Client: A phenylalanine on a loop stands out at this site on glutathione peroxidase from Astigmata mites. How does my 65-residue minibinder meet it?

Target: MSEVENNTVTPNTAGDEKLEKKECEQQQDTTNGSQEITNGDSFKPEDYKSLYDFTVKDIDGNEVSLSKYEGKVVLVVNVASNCGFTKSNYQQLNELFDKYESRGFRVAAFPCNQFAGQEPGCDADIKEFAKKNNVKFDMYSKIDVNGSNAHPLYRWLKLKQRGIFGTQAIKWNFTKFLINKEGQPIKRYSPTTSPNSIESEFKSMLDPEKPSDDQPKPTSE

Starting binder: DPEVRRVRRELFAVYDKHSEDMSPRLRRRLRRRIERLLRRWVRGEITLDELEREFLMTLFEFRQQ

Folding the sequences together gives this model.
């Protein structure tokens, strides 16, 4: 479906700026075109034993197996560029990634437009925004997280870790799932839970600290 | 009744965690807003999903003050 239109858009020699806008807006539908598996009819939770059983598209449209995270502690986060939470979450996620990447911490960010339309741009726009915010963690292609077109990863995550009142639905931008070194989601955090406040819960799960600059000499108060 | 007690308990556990650095006056105002949301849910005026979303947005609003 969208792949035929992608081919049409790929020949970009016409110098037509309108085609570039169409590519950008068209990419909001790529969640359907990126899956050979229909979400509702083909989703069986027993087919997925861990995070590592999922394949997703990255922000550049490449298929990526999440088995790349084997042995890592991963924070999976649905994101949006135009949310009041965006600036603080991106800043703190960057800081945590910088601090803990060498100890096996990773962030997997999935853009989603389902909450007040706060991620309306295509993947190219989202990538540009991420670059402006110096994002160093992994950005993936925009997906749905709720509804009949929800990506299988999010159907699985929601089943495994419920919201604070026991419901599955993702409630807003910047809901977080903490994934242990075996690829199991062990906790879910609401949008109001800052990335920094999660640090104490995952720090002991990481690989042992190597000699580094993050050993502060000042005493904490 | 037991479900209401459980939802209330979990909601106020989140409130306690996120309000401990607020002034007593601000915490009291936030608590009153949360009690109103709880009553709306108990009355069936909002769903449990709506309660969670509204609670989170209210919490965020107060933390910006």
């Amino acid at each position: 479906m969208s792949e035929v239109e992608n081919n049409t858009v790929t020949p970009n020699t016409a110098g037509d700026e309108k085609l570039e806008k169409k590519e950008c807006e068209q990419q909001q539908d790529t969640t359907n075109g990126s899956q050979e598996i229909t979400n509702g009819d083909s989703f069986k939770p027993e087919d997925y034993k861990s995070l590592y059983d999922f394949t997703v598209k990255d922000i550049d449209g490449n298929e990526v197996s999440l088995s790349k995270y084997e042995g890592k502690v991963v924070l999976v986060v649905n994101v949006a560029s135009n949310c009041g939470f965006t600036k603080s979450n991106y800043q703190q996620l960057n800081e945590l990634f910088d601090k803990y990447e060498s100890r096996g911490f990773r962030v997997a960010a999935f853009p989603c437009n389902q909450f007040a339309g706060q991620e309306p741009g295509c993947d190219a726009d989202i990538k540009e925004f991420a670059k402006k915010n110096n994002v160093k963690f992994d950005m993936y292609s925009k997906i749905d997280v709720n509804g009949s077109n929800a990506h299988p990863l999010y159907r699985w995550l929601k089943l495994k870790q419920r919201g604070i009142f026991g419901t599955q639905a993702i409630k807003w931008n910047f809901t977080k799932f903490l994934i242990n070194k075996e690829g199991q989601p062990i906790k879910r955090y609401s949008p109001t839970t800052s990335p920094n406040s999660i640090e104490s819960e995952f720090k002991s799960m990481l690989d042992p600290e190597k000699p580094s600059d993050d050993q502060p000499k000042p005493t904490s108060e | 009744d037991p479900e209401v007690r459980r939802v209330r308990r979990e909601l106020f556990a989140v409130y306690d965690k996120h309000s401990e650095d607020m002034s007593p006056r601000l915490r009291r105002r936030l608590r009153r807003r949360i009690e109103r949301l709880l009553r709306r849910w108990v009355r069936g005026e909002i769903t449990l999903d709506e309660l969670e979303r509204e609670f989170l947005m209210t919490l965020f609003e107060f933390r910006q003050q």

Consultant: Every structure and outcome here is computed, not measured. That residue is the target's Phe165, and binder helices 1 and 3 gather around it and neighbouring Ile164. Helix 3 also reaches target Thr167, Lys171, Trp172, Pro191, Thr192 and Phe85. Each mutant is compared with the reference, the best design so far.

Client: What about E52T? Binder Glu52 lies against target Ile164 and Phe165 and forms a salt bridge with Lys171.

Consultant: It ranks worse, and the mutant has no reliable placement on the target. Threonine is short and neutral, so it probably cannot replace glutamate's reach or charge.

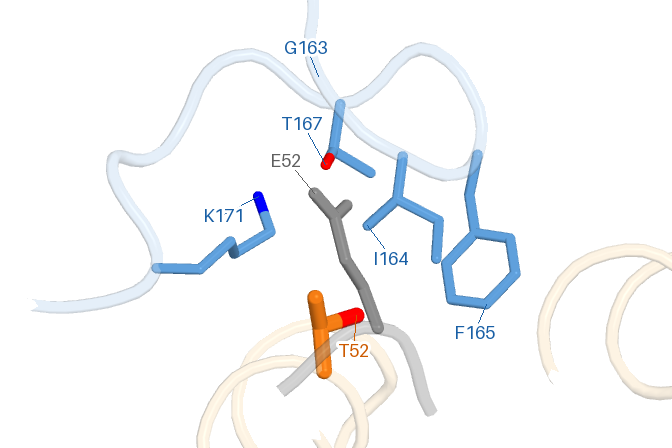
E52T near target Ile164, Phe165 and Lys171, with the old side chain gray, the new one orange and target residues blue. Dashes in these pictures mark polar contacts in a single prediction; the text counts only contacts that most of the models share.

Client: And D49L? Binder Asp49 hydrogen-bonds to target Thr167 and also pairs with Lys171.

Consultant: This too ranks worse, with the binder's position left uncertain. Leucine can make neither polar interaction, which may explain the drop.

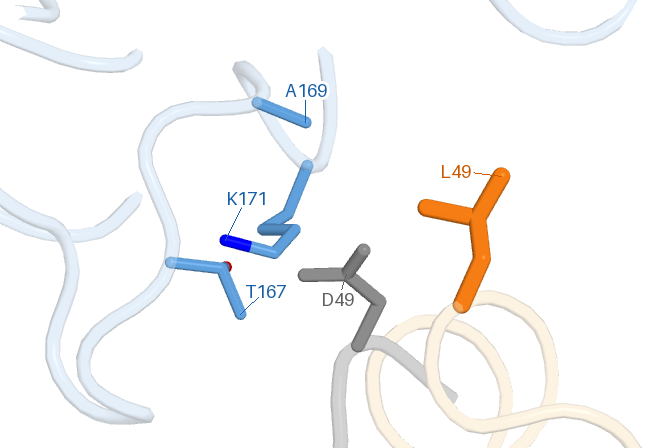
D49L beside target Thr167, Ala169 and Lys171.

Client: Binder His18, on helix 1, rests against target Thr192. What does H18L do?

Consultant: The ranking hardly moves, so the reference stays. Leu18 has no consistent partner, while binder Glu52 gains hydrogen bonds to target Thr167 and the Ile164 backbone. The loss and gains may offset each other.

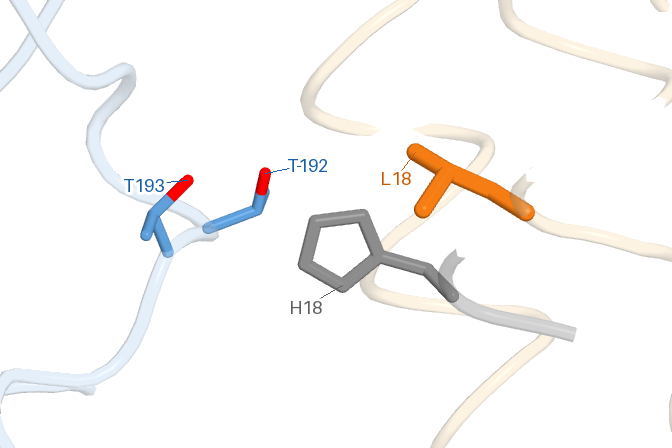
H18L near target Thr192 and Thr193.

Client: How about F60L, where the binder's helix 3 ring meets target Phe85?

Consultant: It ranks far better and becomes the reference. Leu60 keeps Phe85 and adds target Pro191 and Thr192. Binder Glu52 now touches target Gly163 and hydrogen-bonds to Thr167 and the Ile164 backbone, although binder Asp49 and Leu56 give up some packing. The smaller side chain plausibly lets the whole helix settle more snugly.

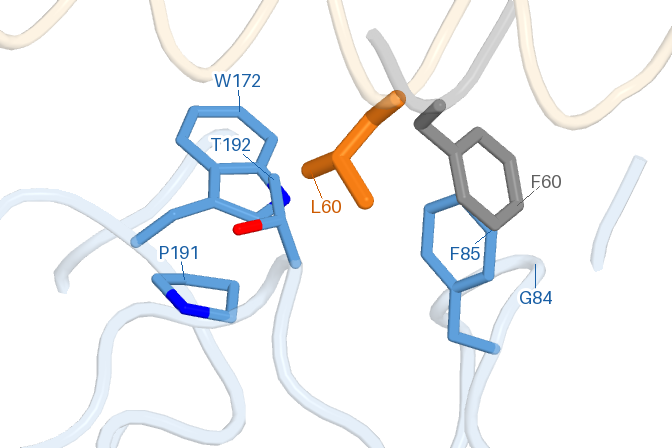
F60L among target Phe85, Trp172, Pro191 and Thr192.

Client: Binder Arg53 lies against target Lys171. What happens with R53E?

Consultant: The mutant ranks worse. Glu53 only grazes the lysine, and binder Leu60 loses target Pro191, though binder Asp49 regains packing with Thr167. Opposite charges look attractive on paper, but the packing of arginine's long chain may matter more here.

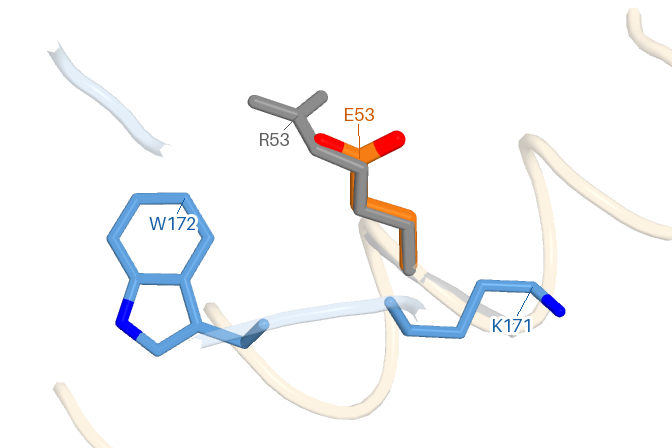
R53E near target Lys171 and Trp172, with the old binder overlaid on the new pose.

Client: And E10V? Binder Glu10, on helix 1, touches target Phe165.

Consultant: It ranks about level and is not kept. Val10 reaches both Ile164 and Phe165 on the target, but that added nonpolar contact brings no evident benefit.

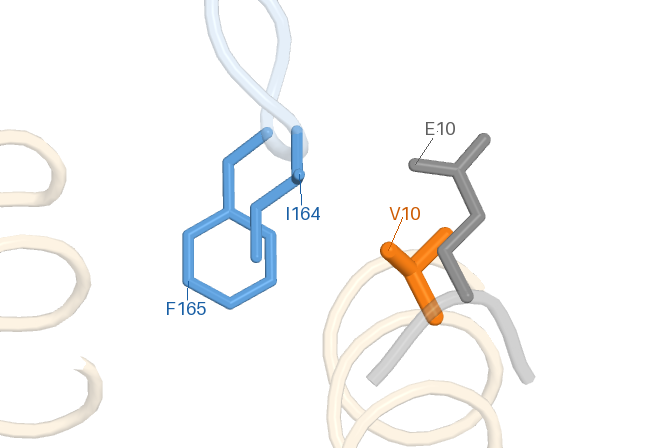
E10V beside target Ile164 and Phe165.

Client: Binder Met57 sits against target Trp172. How does M57R fare?

Consultant: Far worse, and no dependable arrangement of the complex emerges. The likely trouble is placing a charge, which prefers water, where a nonpolar chain covers the tryptophan.

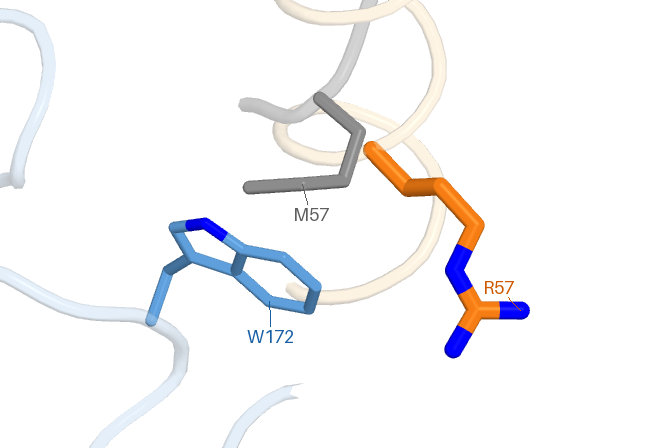
M57R next to target Trp172.

Client: What of L51T? Binder Leu51 is among the side chains around target Phe165.

Consultant: That ranks worse. Thr51 scarcely reaches the ring, and a new hydrogen bond from binder Arg6 to the Phe165 backbone does not compensate. A shorter, more polar residue probably leaves the ring less well covered.

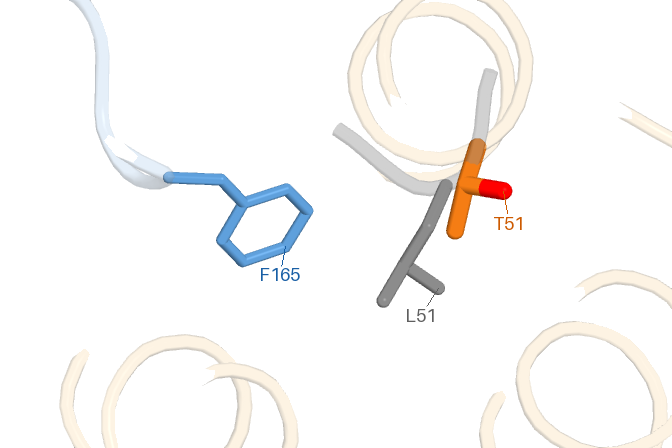
L51T next to target Phe165.

Client: Consider E10I+R63M. Binder Glu10 touches target Phe165, while binder Arg63 has no lasting target contact.

Consultant: The pair ranks better, and both swaps carry forward. Ile10 contacts target Ile164 and Phe165, and Met63 reaches Thr192. Extra nonpolar packing at both ends of the site may help, but neither swap can take the credit alone, especially as valine at position 10 makes similar contacts without a gain.

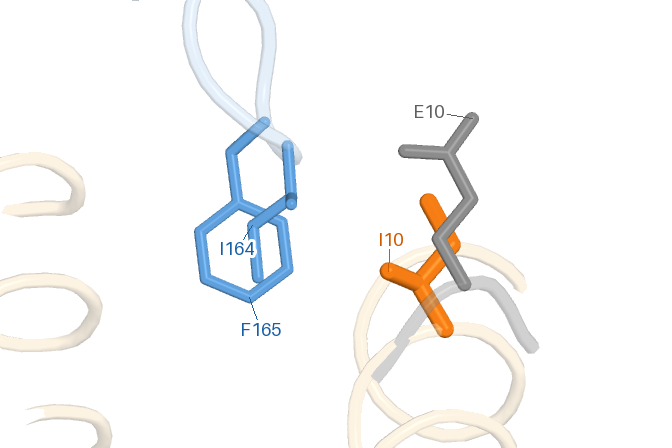
E10I beside target Ile164 and Phe165.

Client: What about L48F+Q64R? Binder Leu48 touches target Phe165, and binder Gln64 touches target Phe85.

Consultant: Together they rank far worse. Arg64 keeps Phe85 and hydrogen-bonds to the target's Gly84 backbone. Phe48 still meets Phe165, but binder Val7 and Leu51 lose that ring, and binder Asp49 loses its salt bridge to Lys171. Crowding by Phe48 is plausible, though the swaps are not separated.

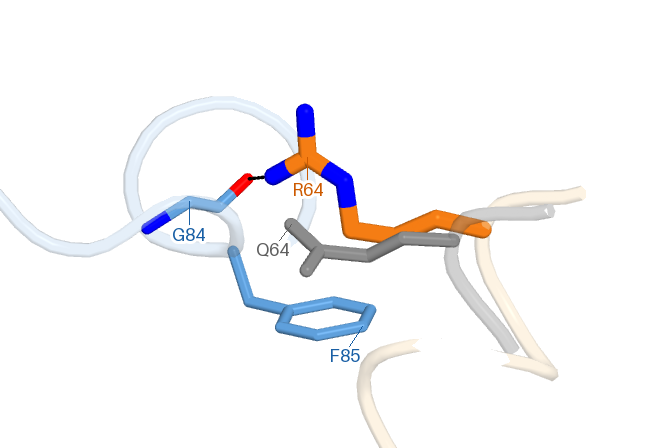
Q64R beside target Gly84 and Phe85.

Client: Binder Leu59 leans on target Thr192. Where does L59D land?

Consultant: It ranks far worse. Asp59 makes only slight contact, and binder His18 loses both its packing and its hydrogen bond with Thr192. New contacts from binder Arg6 and Leu56 do not rescue it. A short, charged side chain seems ill suited to this packed spot.

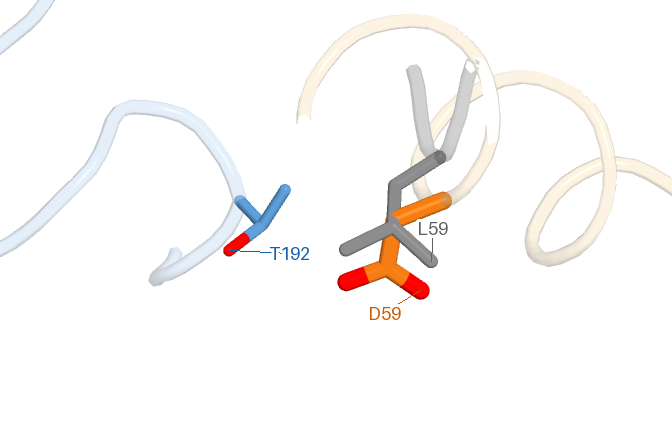
L59D next to target Thr192.

Client: And L11F? Binder Leu11 faces target Phe165 from helix 1.

Consultant: This mutant ranks far better and is the new reference. Phe11 keeps that contact, binder Phe55 joins in, and binder Arg6 and Glu52 hydrogen-bond to the Phe165 backbone. The target loop appears to seat more fully between the helices.

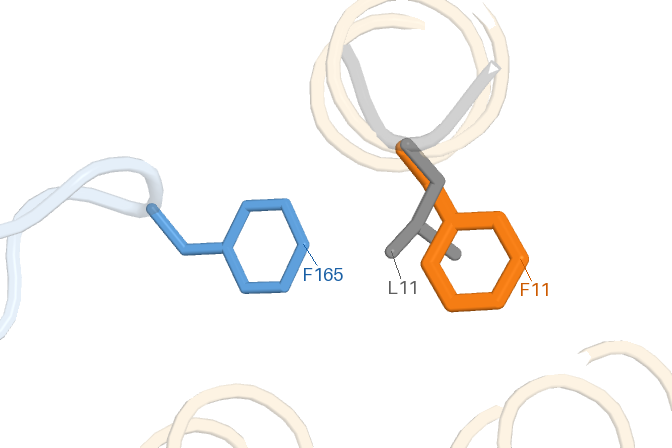
L11F next to target Phe165.

Client: What does F11A+M57L do? Binder Phe11 contacts target Phe165, and binder Met57 contacts target Trp172.

Consultant: It ranks better, so the reference takes both swaps. Ala11 and Leu57 keep the same partners. Binder Glu52 gains a hydrogen bond to the target's Thr167 backbone but loses its Lys171 salt bridge, and binder His18 loses a bond to the Thr192 backbone. These contacts do not readily explain the gain, and either swap could be responsible. A ring at position 11 is apparently dispensable, at least alongside Leu57.

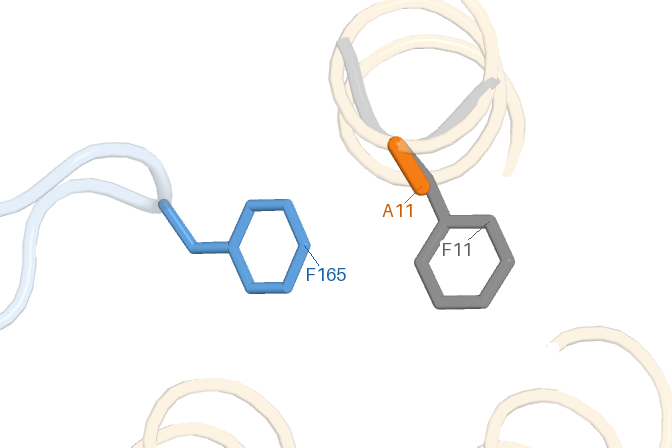
F11A next to target Phe165.

Client: Binder Ile10 spans target Ile164 and Phe165. How about I10W?

Consultant: Worse than the reference. Trp10 retains only Phe165, and binder Arg6 loses its hydrogen bond to that residue's backbone. The broad ring probably fits the loop less neatly than a compact, branched chain.

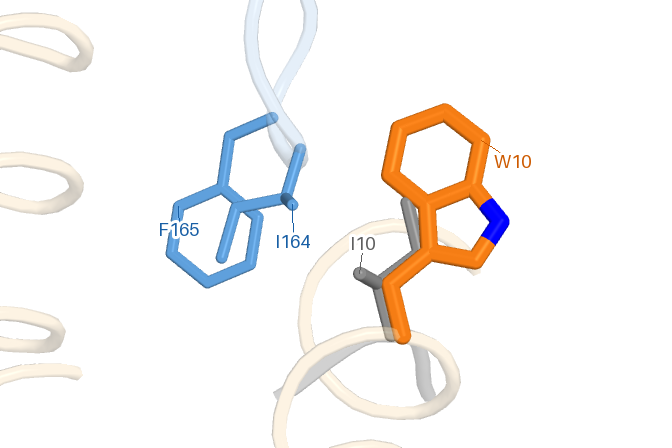
I10W beside target Ile164 and Phe165.

Client: And L59I+Q64M? Binder Leu59 meets target Thr192, and binder Gln64 meets target Phe85.

Consultant: The ranking is essentially unchanged, and neither swap is kept. Both new residues hold the same partners, suggesting some tolerance for uncharged replacements of similar size.

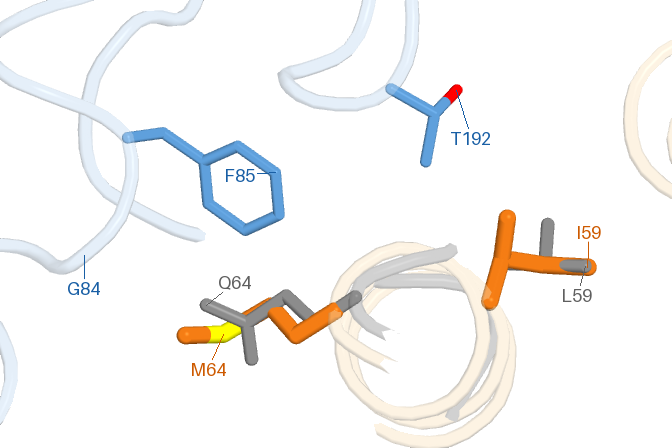
L59I+Q64M near target Gly84, Phe85 and Thr192.

Client: Binder Val7 touches target Phe165, and binder Leu57 touches target Trp172. What comes of V7M+L57F?

Consultant: The combination ranks worse. Both larger residues keep their partners, and binder Glu52 regains its salt bridge and His18 its backbone bond. However, binder Arg6 loses its bond to Phe165, and binder Leu56 loses target Ile164 and Ser190. Added bulk at either position may shift the helices.

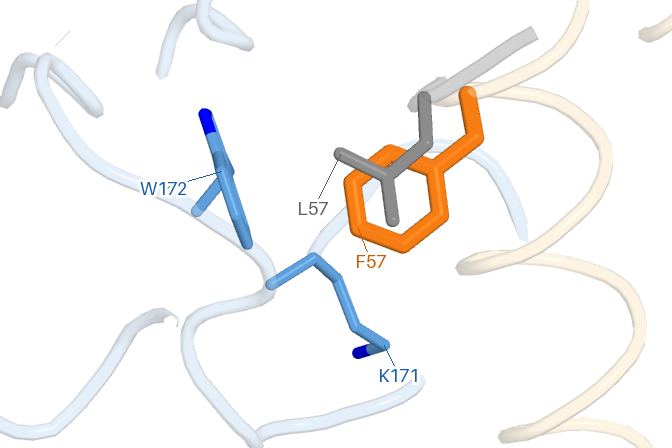
L57F beside target Lys171 and Trp172.

Client: Which design comes out best overall?

Consultant: The one carrying E10I+L11A+M57L+F60L+R63M relative to the start. It ranks far better than the starting binder, and its interface is predicted with confidence.

Final binder: DPEVRRVRRIAFAVYDKHSEDMSPRLRRRLRRRIERLLRRWVRGEITLDELEREFLLTLLEFMQQ

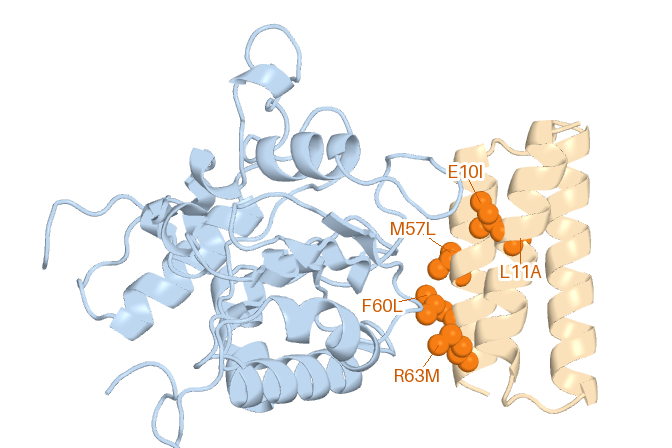
The whole final complex, with the target pale blue, the binder pale orange and side chains that differ from the start as orange spheres.

Client: So what does this target want from a binder?

Consultant: The predictions favor a nonpolar cradle for target Ile164 and Phe165, built from binder Val7, Ile10, Ala11, Leu48, Leu51 and Phe55, with phenylalanine also doing well at position 11. Polar anchors border it: binder Glu52 hydrogen-bonds to the loop backbone and Thr167, Asp49 pairs with Lys171, and Arg53 lies along that lysine. Binder Arg6 adds a bond to the Phe165 backbone.

Farther along helix 3, they favor medium-sized aliphatic side chains: Leu56 against target Ile164 and Ser190, Leu57 on Trp172, Leu59 and Met63 on Thr192, and especially Leu60 between Phe85 and Pro191.

They disfavor removing the acids at binder positions 49 and 52, reversing the charge at 53, and placing arginine at 57, aspartate at 59 or threonine at 51. Bulk also calls for care: tryptophan at 10 and phenylalanine at 60 rank below smaller residues, as do the paired swaps that bring phenylalanine to 48 or 57.